Reviewing a minibinder against Ferrovum Cas2

The starting design is an 89-residue helical minibinder that lies across a sheet and neighbouring loops of the CRISPR-associated endoribonuclease Cas2 from Ferrovum. All structures and binding effects described here are computed, and only experiments could confirm them.

Target sequence: MRLWMICYDITDDHARREMEKLLYGFGEKVNFTVFECTLQARQFDALWQRMVALINEGSDSLRAYPLCTWCEERVAFEGRGRRPGLPIDWII

Starting binder sequence: SSREKIKKKASEIIEPYVKAGLGSEGFPSEEEQIKKHKETLEILKKYAKENGIEEISEKEIKEIASEELREIMRINLPKYFNKDYKKYQ

Predicted complex (target, then binder):
């Protein structure tokens, strides 16, 4: 499990509403265009693919920032089921 | 209050770090974040001891620091990258 902070900049109103519907399924809106989601690596990968499908790369942007917090009980999972995380933000 | 003092000290350490990572220095790696968080925790523990704040546990200090990081990120993300931020204000 890792905390992700996701921020989007979407021009099209319909796509923006669809992004919000999608993100409400995974976490909560914490500010203007910002969501917080606590996800397993597999969940994040699936969410990312769905978010990118809503983005118009010519006009929009999508960023996801993995945050390490002091409160994480387990910071790594070894063996199958662990996926290499992106150590830095995802930018389209 | 003692909690508010810790929160304010945490913000003073974390806010410049977040702004640098969102800005030109680039967002820190997981390893860099872990190192920074350990350093920040030690600074906060020392601050609490030096100010006679004995009722706030290390666990609670970690919780305060975590919430401050999340709050600072929430506030600053739209400022740094959403082109409609000015209209939102």
């Amino acid at each position: 499990m890792r905390l992700w902070m996701i921020c989007y900049d979407i021009t099209d109103d319909h796509a923006r509403r669809e992004m919000e519907k999608l993100l409400y399924g995974f976490g909560e809106k914490v500010n203007f265009t910002v969501f917080e989601c606590t996800l397993q690596a597999r969940q994040f990968d699936a969410l990312w693919q769905r978010m990118v499908a809503l983005i118009n790369e010519g006009s929009d942007s999508l960023r996801a920032y993995p945050l390490c917090t002091w409160c994480e009980e387990r910071v790594a999972f070894e063996g199958r089921g662990r996926r290499p995380g992106l150590p830095i933000d995802w930018i389209i | 209050s003692s909690r508010e003092k810790i929160k304010k000290k945490a913000s003073e350490i974390i806010e410049p770090y977040v702004k640098a990572g969102l800005g030109s220095e680039g967002f820190p790696s997981e390893e860099e974040q872990i190192k920074k968080h350990k350093e920040t925790l030690e600074i906060l523990k020392k601050y609490a001891k030096e100010n006679g704040i004995e009722e706030i546990s290390e666990k609670e200090i970690k919780e305060i620091a975590s919430e401050e990081l999340r709050e600072i990120m929430r506030i600053n993300l739209p400022k740094y990258f959403n082109k409609d931020y000015k209209k939102y204000q």

The binder's second helix runs beside the target segment from Pro66 to Trp70, and its third helix covers target Met5, Cys7, Val34 and Tyr65. The binder's tail reaches target Asp9 and Phe32. Every replacement is in the binder, and each step is compared with the running best, initially this design.

The first step combines F27Y, H37N and A48K, and predicted affinity decreases sharply. Before the change, binder Phe27 rests on target Tyr65 and Leu67, His37 engages target Cys68 and Trp70, and Ala48 has no stable contact. The variant has no reliable pose, so the loss cannot be traced to a contact or a single replacement.

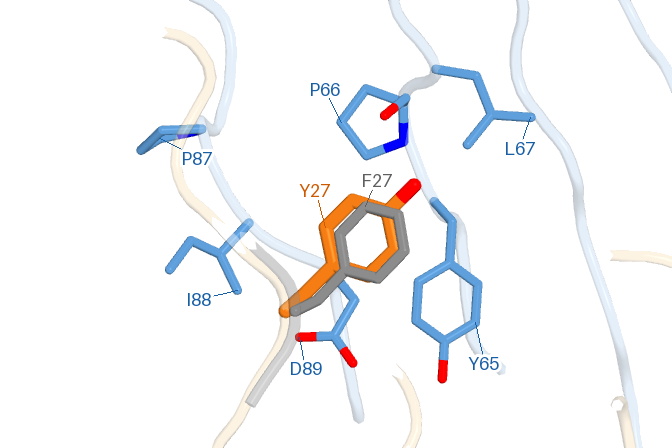
F27Y, overlaid on the earlier pose near target Tyr65, Pro66 and Leu67, with the old side chain gray, the new one orange and target residues blue. These views use one predicted model apiece and draw its polar contacts as dashes; the discussion ignores those that don't recur across predictions.

Next, F27Y and A48K come with R74A, and the combination is predicted to strengthen binding. Binder Tyr27, in a loop, keeps an aromatic ring against target Tyr65 and gains packing and a backbone hydrogen bond at Pro66. In the third helix, Ala74 gives up the arginine's salt bridge to target Glu36 and contact with Met5, but retains Val30 and a main-chain bond to Asn31. Lys48 makes no lasting contact. The added hydroxyl is a plausible contributor, though no replacement is isolated. All three enter the running best.

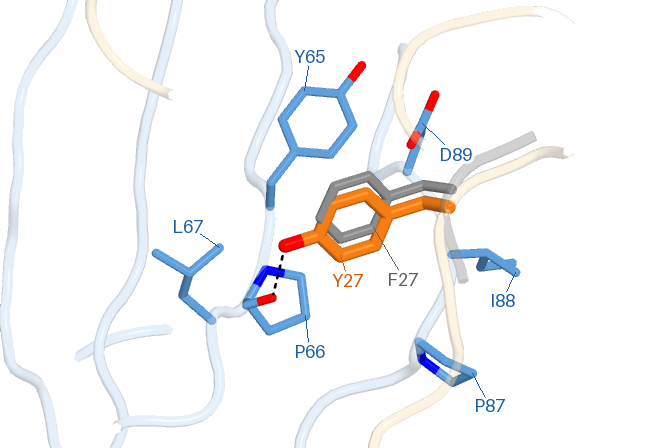
F27Y beside target Tyr65, Pro66 and Leu67.

Y85M leaves predicted affinity about the same. Binder Tyr85, in the tail, only grazes target Phe32, and methionine finds no regular partner. Neighbouring binder residues Pro78 and Asn82 lose a few contacts at no evident cost, suggesting some tolerance at this edge. Tyr85 stays.

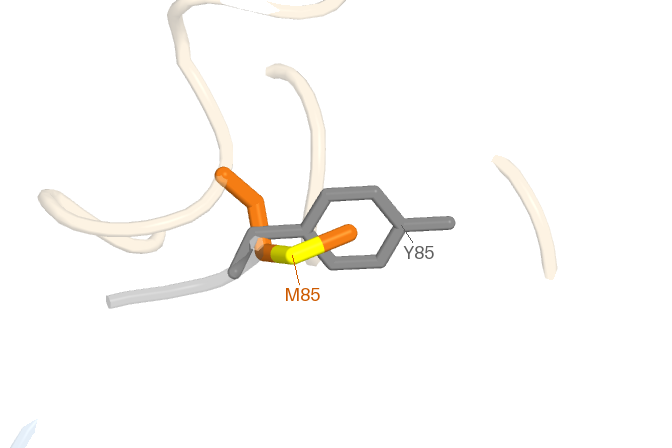
Y85M, with the old binder overlaid on the new pose and no target residue close enough to draw.

H37Q, L69N and F81Y together make a much poorer predicted binder. In the running best, His37 lies against target Cys68 and Trp70, Leu69 against Leu67, and Phe81 against Arg63 and Tyr65. Putting polar asparagine against a leucine could be costly, but the variant cannot be placed with confidence and the three effects cannot be separated.

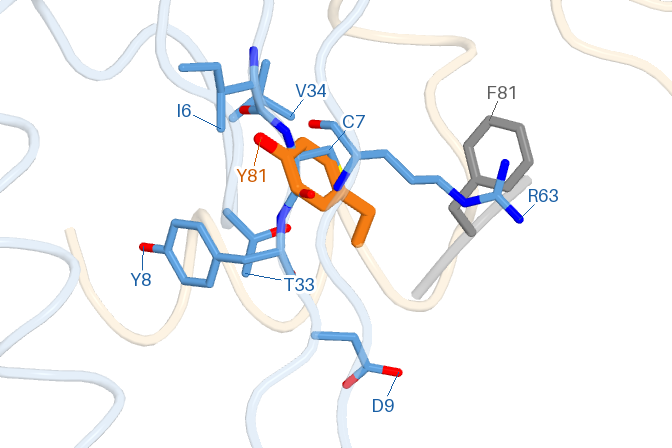
F81Y, overlaid on the earlier pose near target Cys7, Tyr8, Asp9 and Arg63.

With E30D, L69Y and F81P, predicted affinity falls steeply, and no dependable pose emerges. The set shortens the binder acid that pairs with target Arg2, enlarges the side chain facing Leu67, and puts proline in the third helix where a ring met Arg63 and Tyr65. Any of these could be responsible.

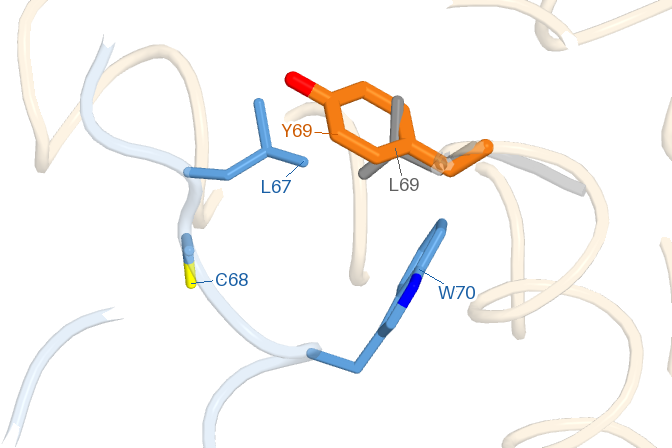
L69Y, overlaid on the earlier pose near target Leu67, Cys68 and Trp70.

The step carrying Q33N, I75H and N82A is predicted to weaken binding greatly. Binder Gln33 had hydrogen-bonded to the target backbone at Pro66 and Cys68, and Asn82 to Tyr8 and Thr33, while Ile75 only brushed Asn31. Shortening one amide and deleting another may undo polar anchors at both ends of the site, although the pose is too uncertain to show it.

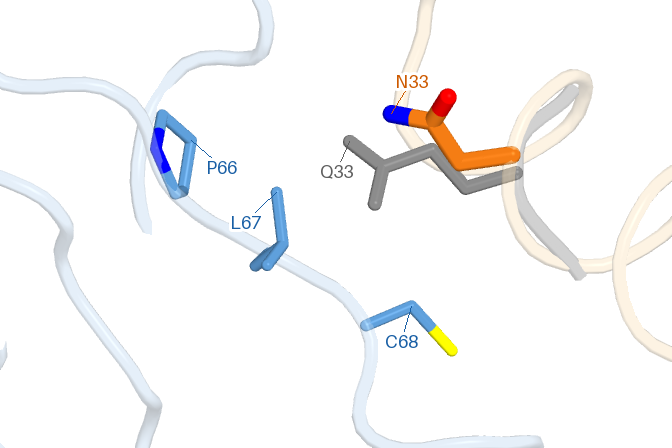
Q33N, overlaid on the earlier pose near target Pro66, Leu67 and Cys68.

M73R alone produces a large decrease in predicted affinity. Binder Met73 extends from the third helix onto target Met5 and Leu67, a nonpolar surface well suited to its flexible, uncharged chain. No credible pose is found with arginine, probably because its charge would have to shed water without gaining a partner.

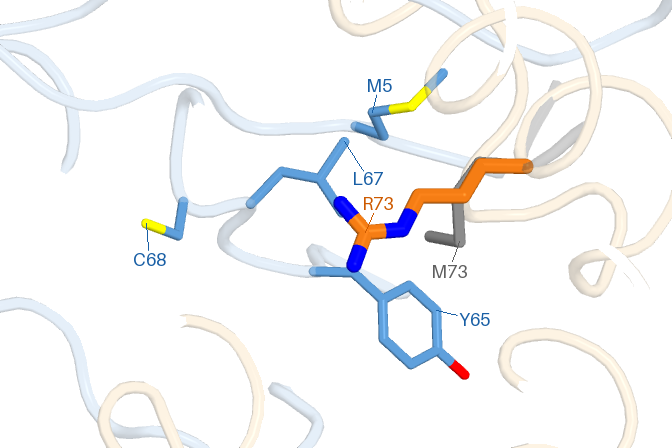
M73R, overlaid on the earlier pose near target Met5, Tyr65 and Leu67.

K83R makes no appreciable difference to predicted binding. Binder Lys83, in the tail, forms a salt bridge with target Asp9 and hydrogen-bonds to the backbone of Ser59. Arginine preserves both and adds a bond to Thr11, while binder Pro78 loses target Phe32. Either positive side chain appears adequate, and lysine is kept.

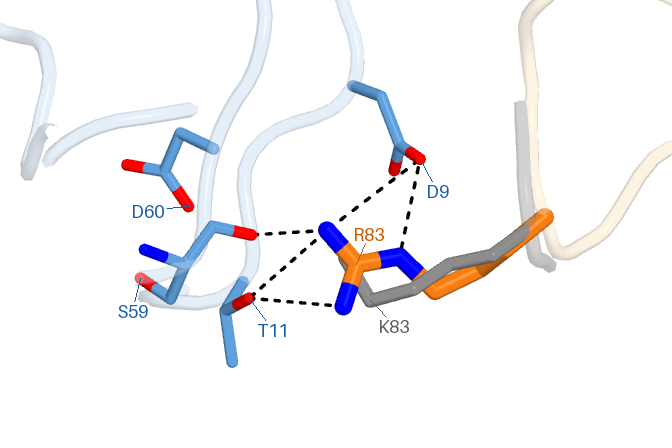
K83R beside target Asp9, Thr11 and Ser59.

Combining L69Y, F81M and Y85D is predicted to weaken binding severely. The binder shifts: Tyr69 meets target Ile88, Asp89 and Trp90 instead of Leu67, Met81 leaves Arg63 and Tyr65 and scarcely reaches Tyr24, and Asp85 has no stable partner. Binder Tyr27 and Gln33 both lose their hydrogen bonds to target Pro66. The new contacts apparently cannot make up for the original seating, though which replacement drives the move is unclear.

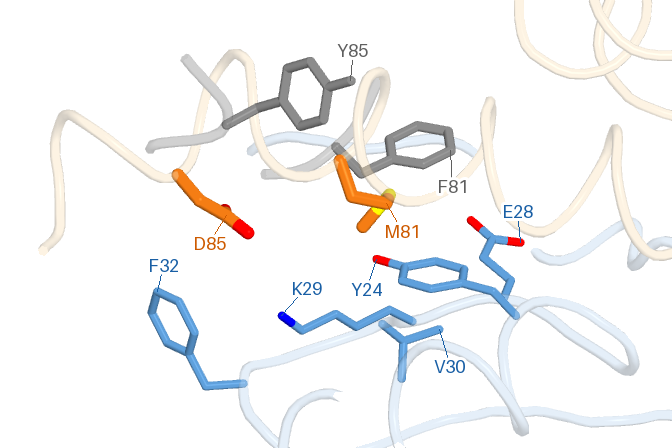
F81M and Y85D, with the old binder overlaid on the new pose near target Tyr24, Val30 and Phe32.

F81L gives a better predicted binder. Leucine, at the end of the third helix, keeps contact with target Arg63 and trades Tyr65 for Cys7 and Tyr8. The pose adjusts, with binder Pro78 and Asn82 leaving target Phe32 and Asn82 losing its bond to Tyr8. A smaller, branched hydrophobic group may settle against the sheet more easily than a flat ring. Leu81 joins the running best.

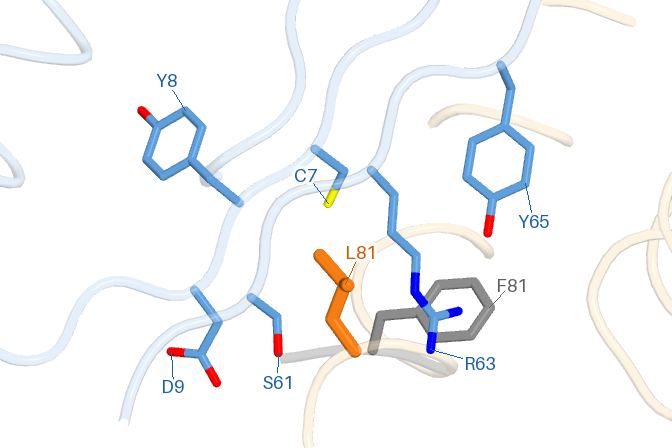
F81L among target Cys7, Tyr8, Arg63 and Tyr65.

Predicted affinity decreases with S66P. Binder Ser66 only skims target Thr69 and Trp70. Proline does pack against Trp70, and binder Lys83 gains a bond to target Thr11, but binder Thr40 loses Trp70 and Leu69 loses Leu67. Proline lacks the backbone NH that a helix needs, so it may distort the third helix and disturb the surrounding packing.

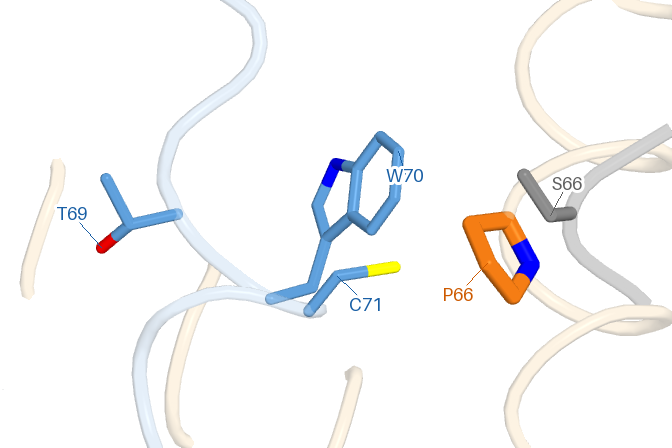
S66P beside target Thr69, Trp70 and Cys71.

E30R is predicted to weaken binding by a wide margin. Binder Glu30, in the second helix, forms a salt bridge with target Arg2. Reversing its charge would set two positive groups together, a likely explanation, although the variant yields no trustworthy pose to inspect.

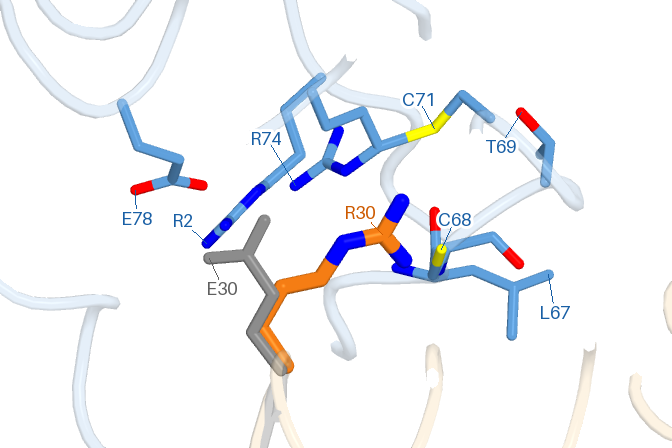
E30R, overlaid on the earlier pose near target Arg2, Leu67 and Cys68.

Q33S also makes a far poorer predicted binder. Glutamine reaches from the binder's second helix to hydrogen-bond with the target backbone at Pro66 and Cys68, whereas serine holds no contact. Binder Leu69 also loses target Leu67, and gains at Ala74 and Asn82 do not compensate. The position seems to need glutamine's length as well as its polarity, which fits the earlier set containing Q33N.

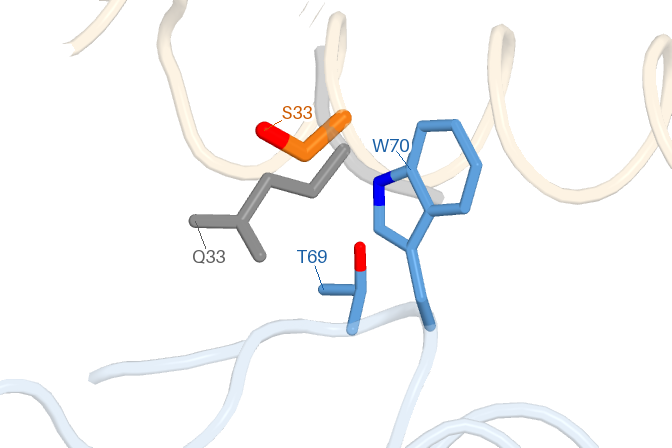
Q33S, with the old binder overlaid on the new pose near target Thr69 and Trp70.

When E30R is joined by A65V and L69F, predicted affinity again drops heavily. Binder Ala65 and Leu69 had rested on target Trp70 and Leu67, respectively, and larger groups might crowd them. There is no well-defined pose, however, and E30R causes a large loss by itself, so little is learned about the other two.

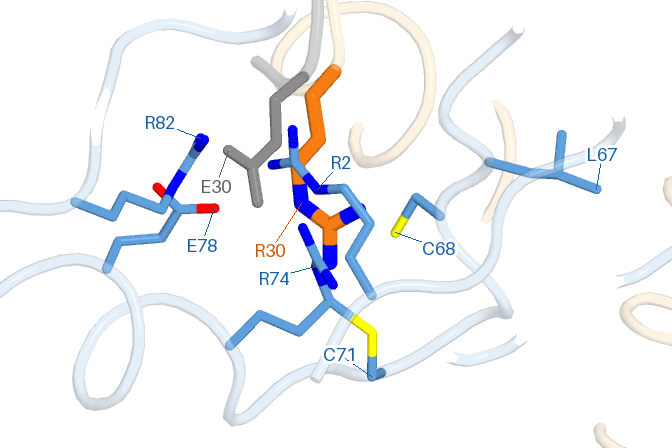
E30R, overlaid on the earlier pose near target Arg2, Cys68 and Cys71.

K62Y leaves predicted binding essentially level. In the third helix, binder Lys62 exchanges a salt bridge with target Glu72 for tyrosine packing and backbone hydrogen bonds at Trp70 and Cys71. The pose shifts, and binder His37 gains a bond to Trp70. The gains may simply offset the lost charge pair, and the replacement is not retained.

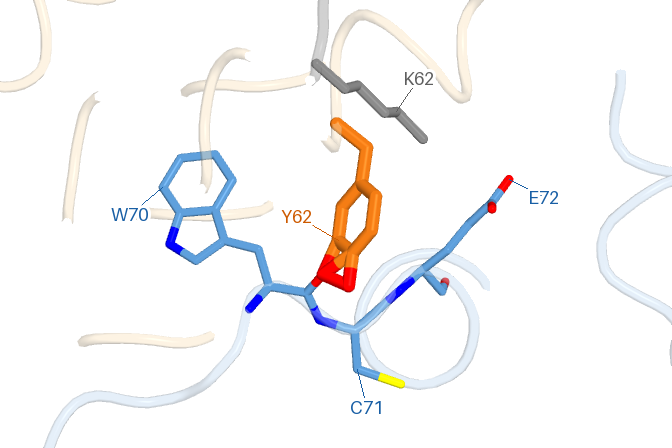
K62Y beside target Trp70, Cys71 and Glu72.

K62R likewise has little effect on predicted affinity. Arginine lies against target Trp70 instead of pairing with Glu72. Since three different long side chains perform alike, this position seems permissive. The running best keeps Lys62.

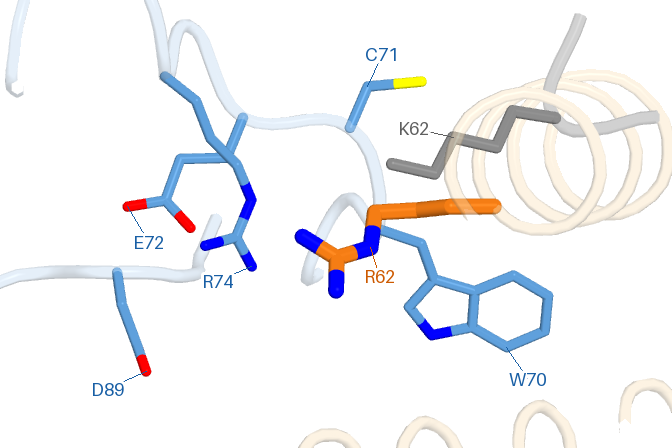
K62R beside target Trp70, Cys71 and Glu72.

On its own, H37N is predicted to strengthen binding. Like histidine, binder Asn37 hydrogen-bonds to the backbone of target Cys68 and packs against Trp70. It gives up packing on Cys68 and shows a main-chain hydrogen bond to Trp70. The compact amide may fit this loop more comfortably than the ring, and it is carried forward. H37N was also in the first step, whose large predicted loss may therefore reflect its context, when the binder still had Arg74 and Phe81.

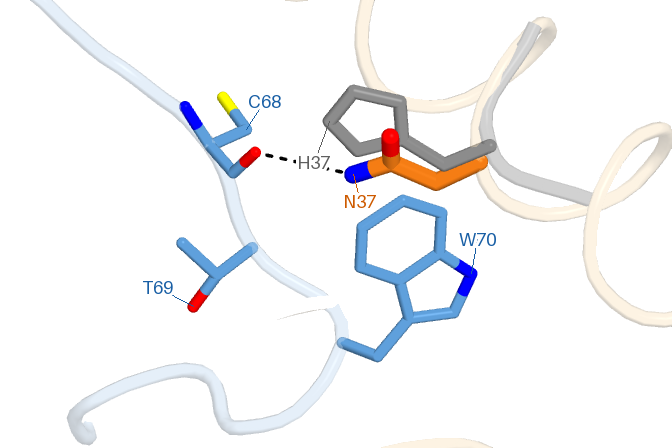
H37N beside target Cys68, Thr69 and Trp70.

L77V, L81P and K87I together bring a large decrease in predicted affinity. Binder Leu77 had covered target Met5, Cys7, Val34 and Tyr65, and Leu81 the adjoining Cys7, Tyr8, Asp9 and Arg63, while Lys87 had no regular partner. Valine's shorter reach and proline's helix strain are both plausible causes, but no firm pose is available to distinguish them.

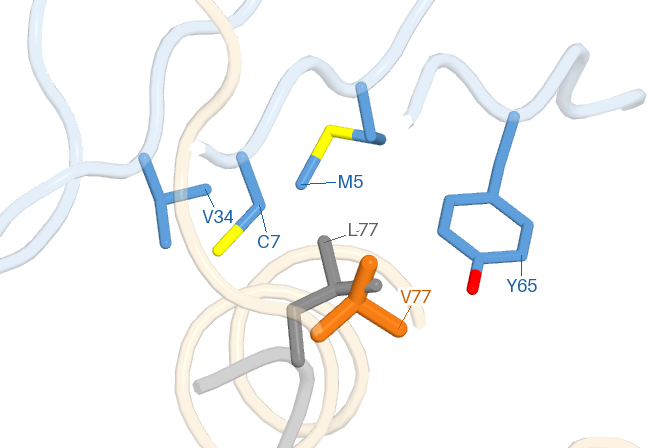
L77V, overlaid on the earlier pose near target Met5, Cys7, Val34 and Tyr65.

E30D is predicted to weaken binding drastically, even though it preserves the charge. Binder Glu30 pairs with target Arg2 and packs against Cys68, and with aspartate the complex has no convincing pose. Being one carbon shorter may put the salt bridge out of reach. Taken with E30R, this suggests that both charge and length matter.

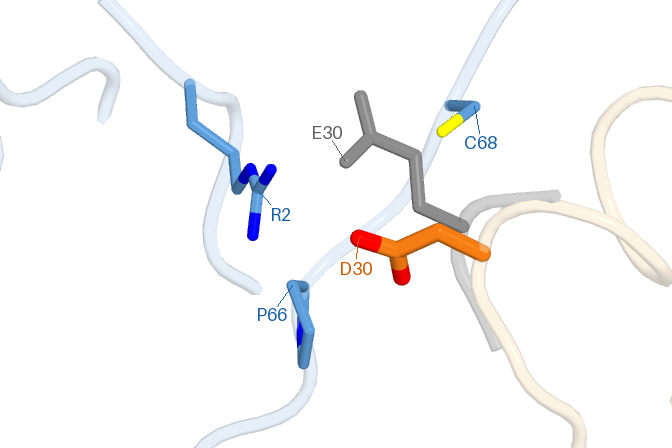
E30D, overlaid on the earlier pose near target Arg2, Pro66 and Cys68.

The best design overall carries F27Y, H37N, A48K, R74A and F81L. It is a far better predicted binder than the starting design, and its interface is modelled with confidence.

Final binder sequence: SSREKIKKKASEIIEPYVKAGLGSEGYPSEEEQIKKNKETLEILKKYKKENGIEEISEKEIKEIASEELREIMAINLPKYLNKDYKKYQ

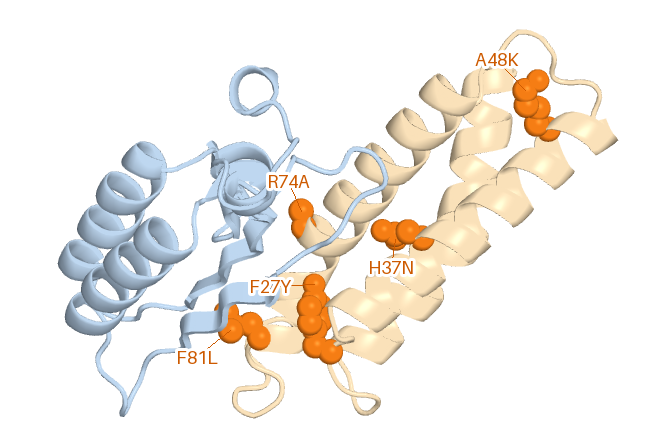
The whole final complex, with the target pale blue, the binder pale orange and side chains that differ from the start as orange spheres.

For this target, the predictions favor precisely sized polar groups on the binder's second helix: glutamate at 30 for target Arg2, glutamine at 33 for the backbone of Pro66 and Cys68, and asparagine at 37 for Cys68 and Trp70. Binder Tyr27 adds another bond to that backbone, though its benefit is seen only in combination. Across the sheet, the predictions favor nonpolar side chains, with binder Met73 on target Met5 and Leu67, Leu77 over Met5, Cys7, Val34 and Tyr65, and leucine rather than phenylalanine at 81. Binder Thr40, Leu41, Ala65 and Leu69 help enclose target Trp70.

Binder positions 62, 83 and 85 tolerate the single replacements tried, without predicted gain. The predictions argue against shortening Glu30 or Gln33, placing a positive charge at 30 or 73, and introducing proline at 66. Every set that alters Leu69 or puts proline at 81 is also a much poorer predicted binder, although those replacements are never tested alone.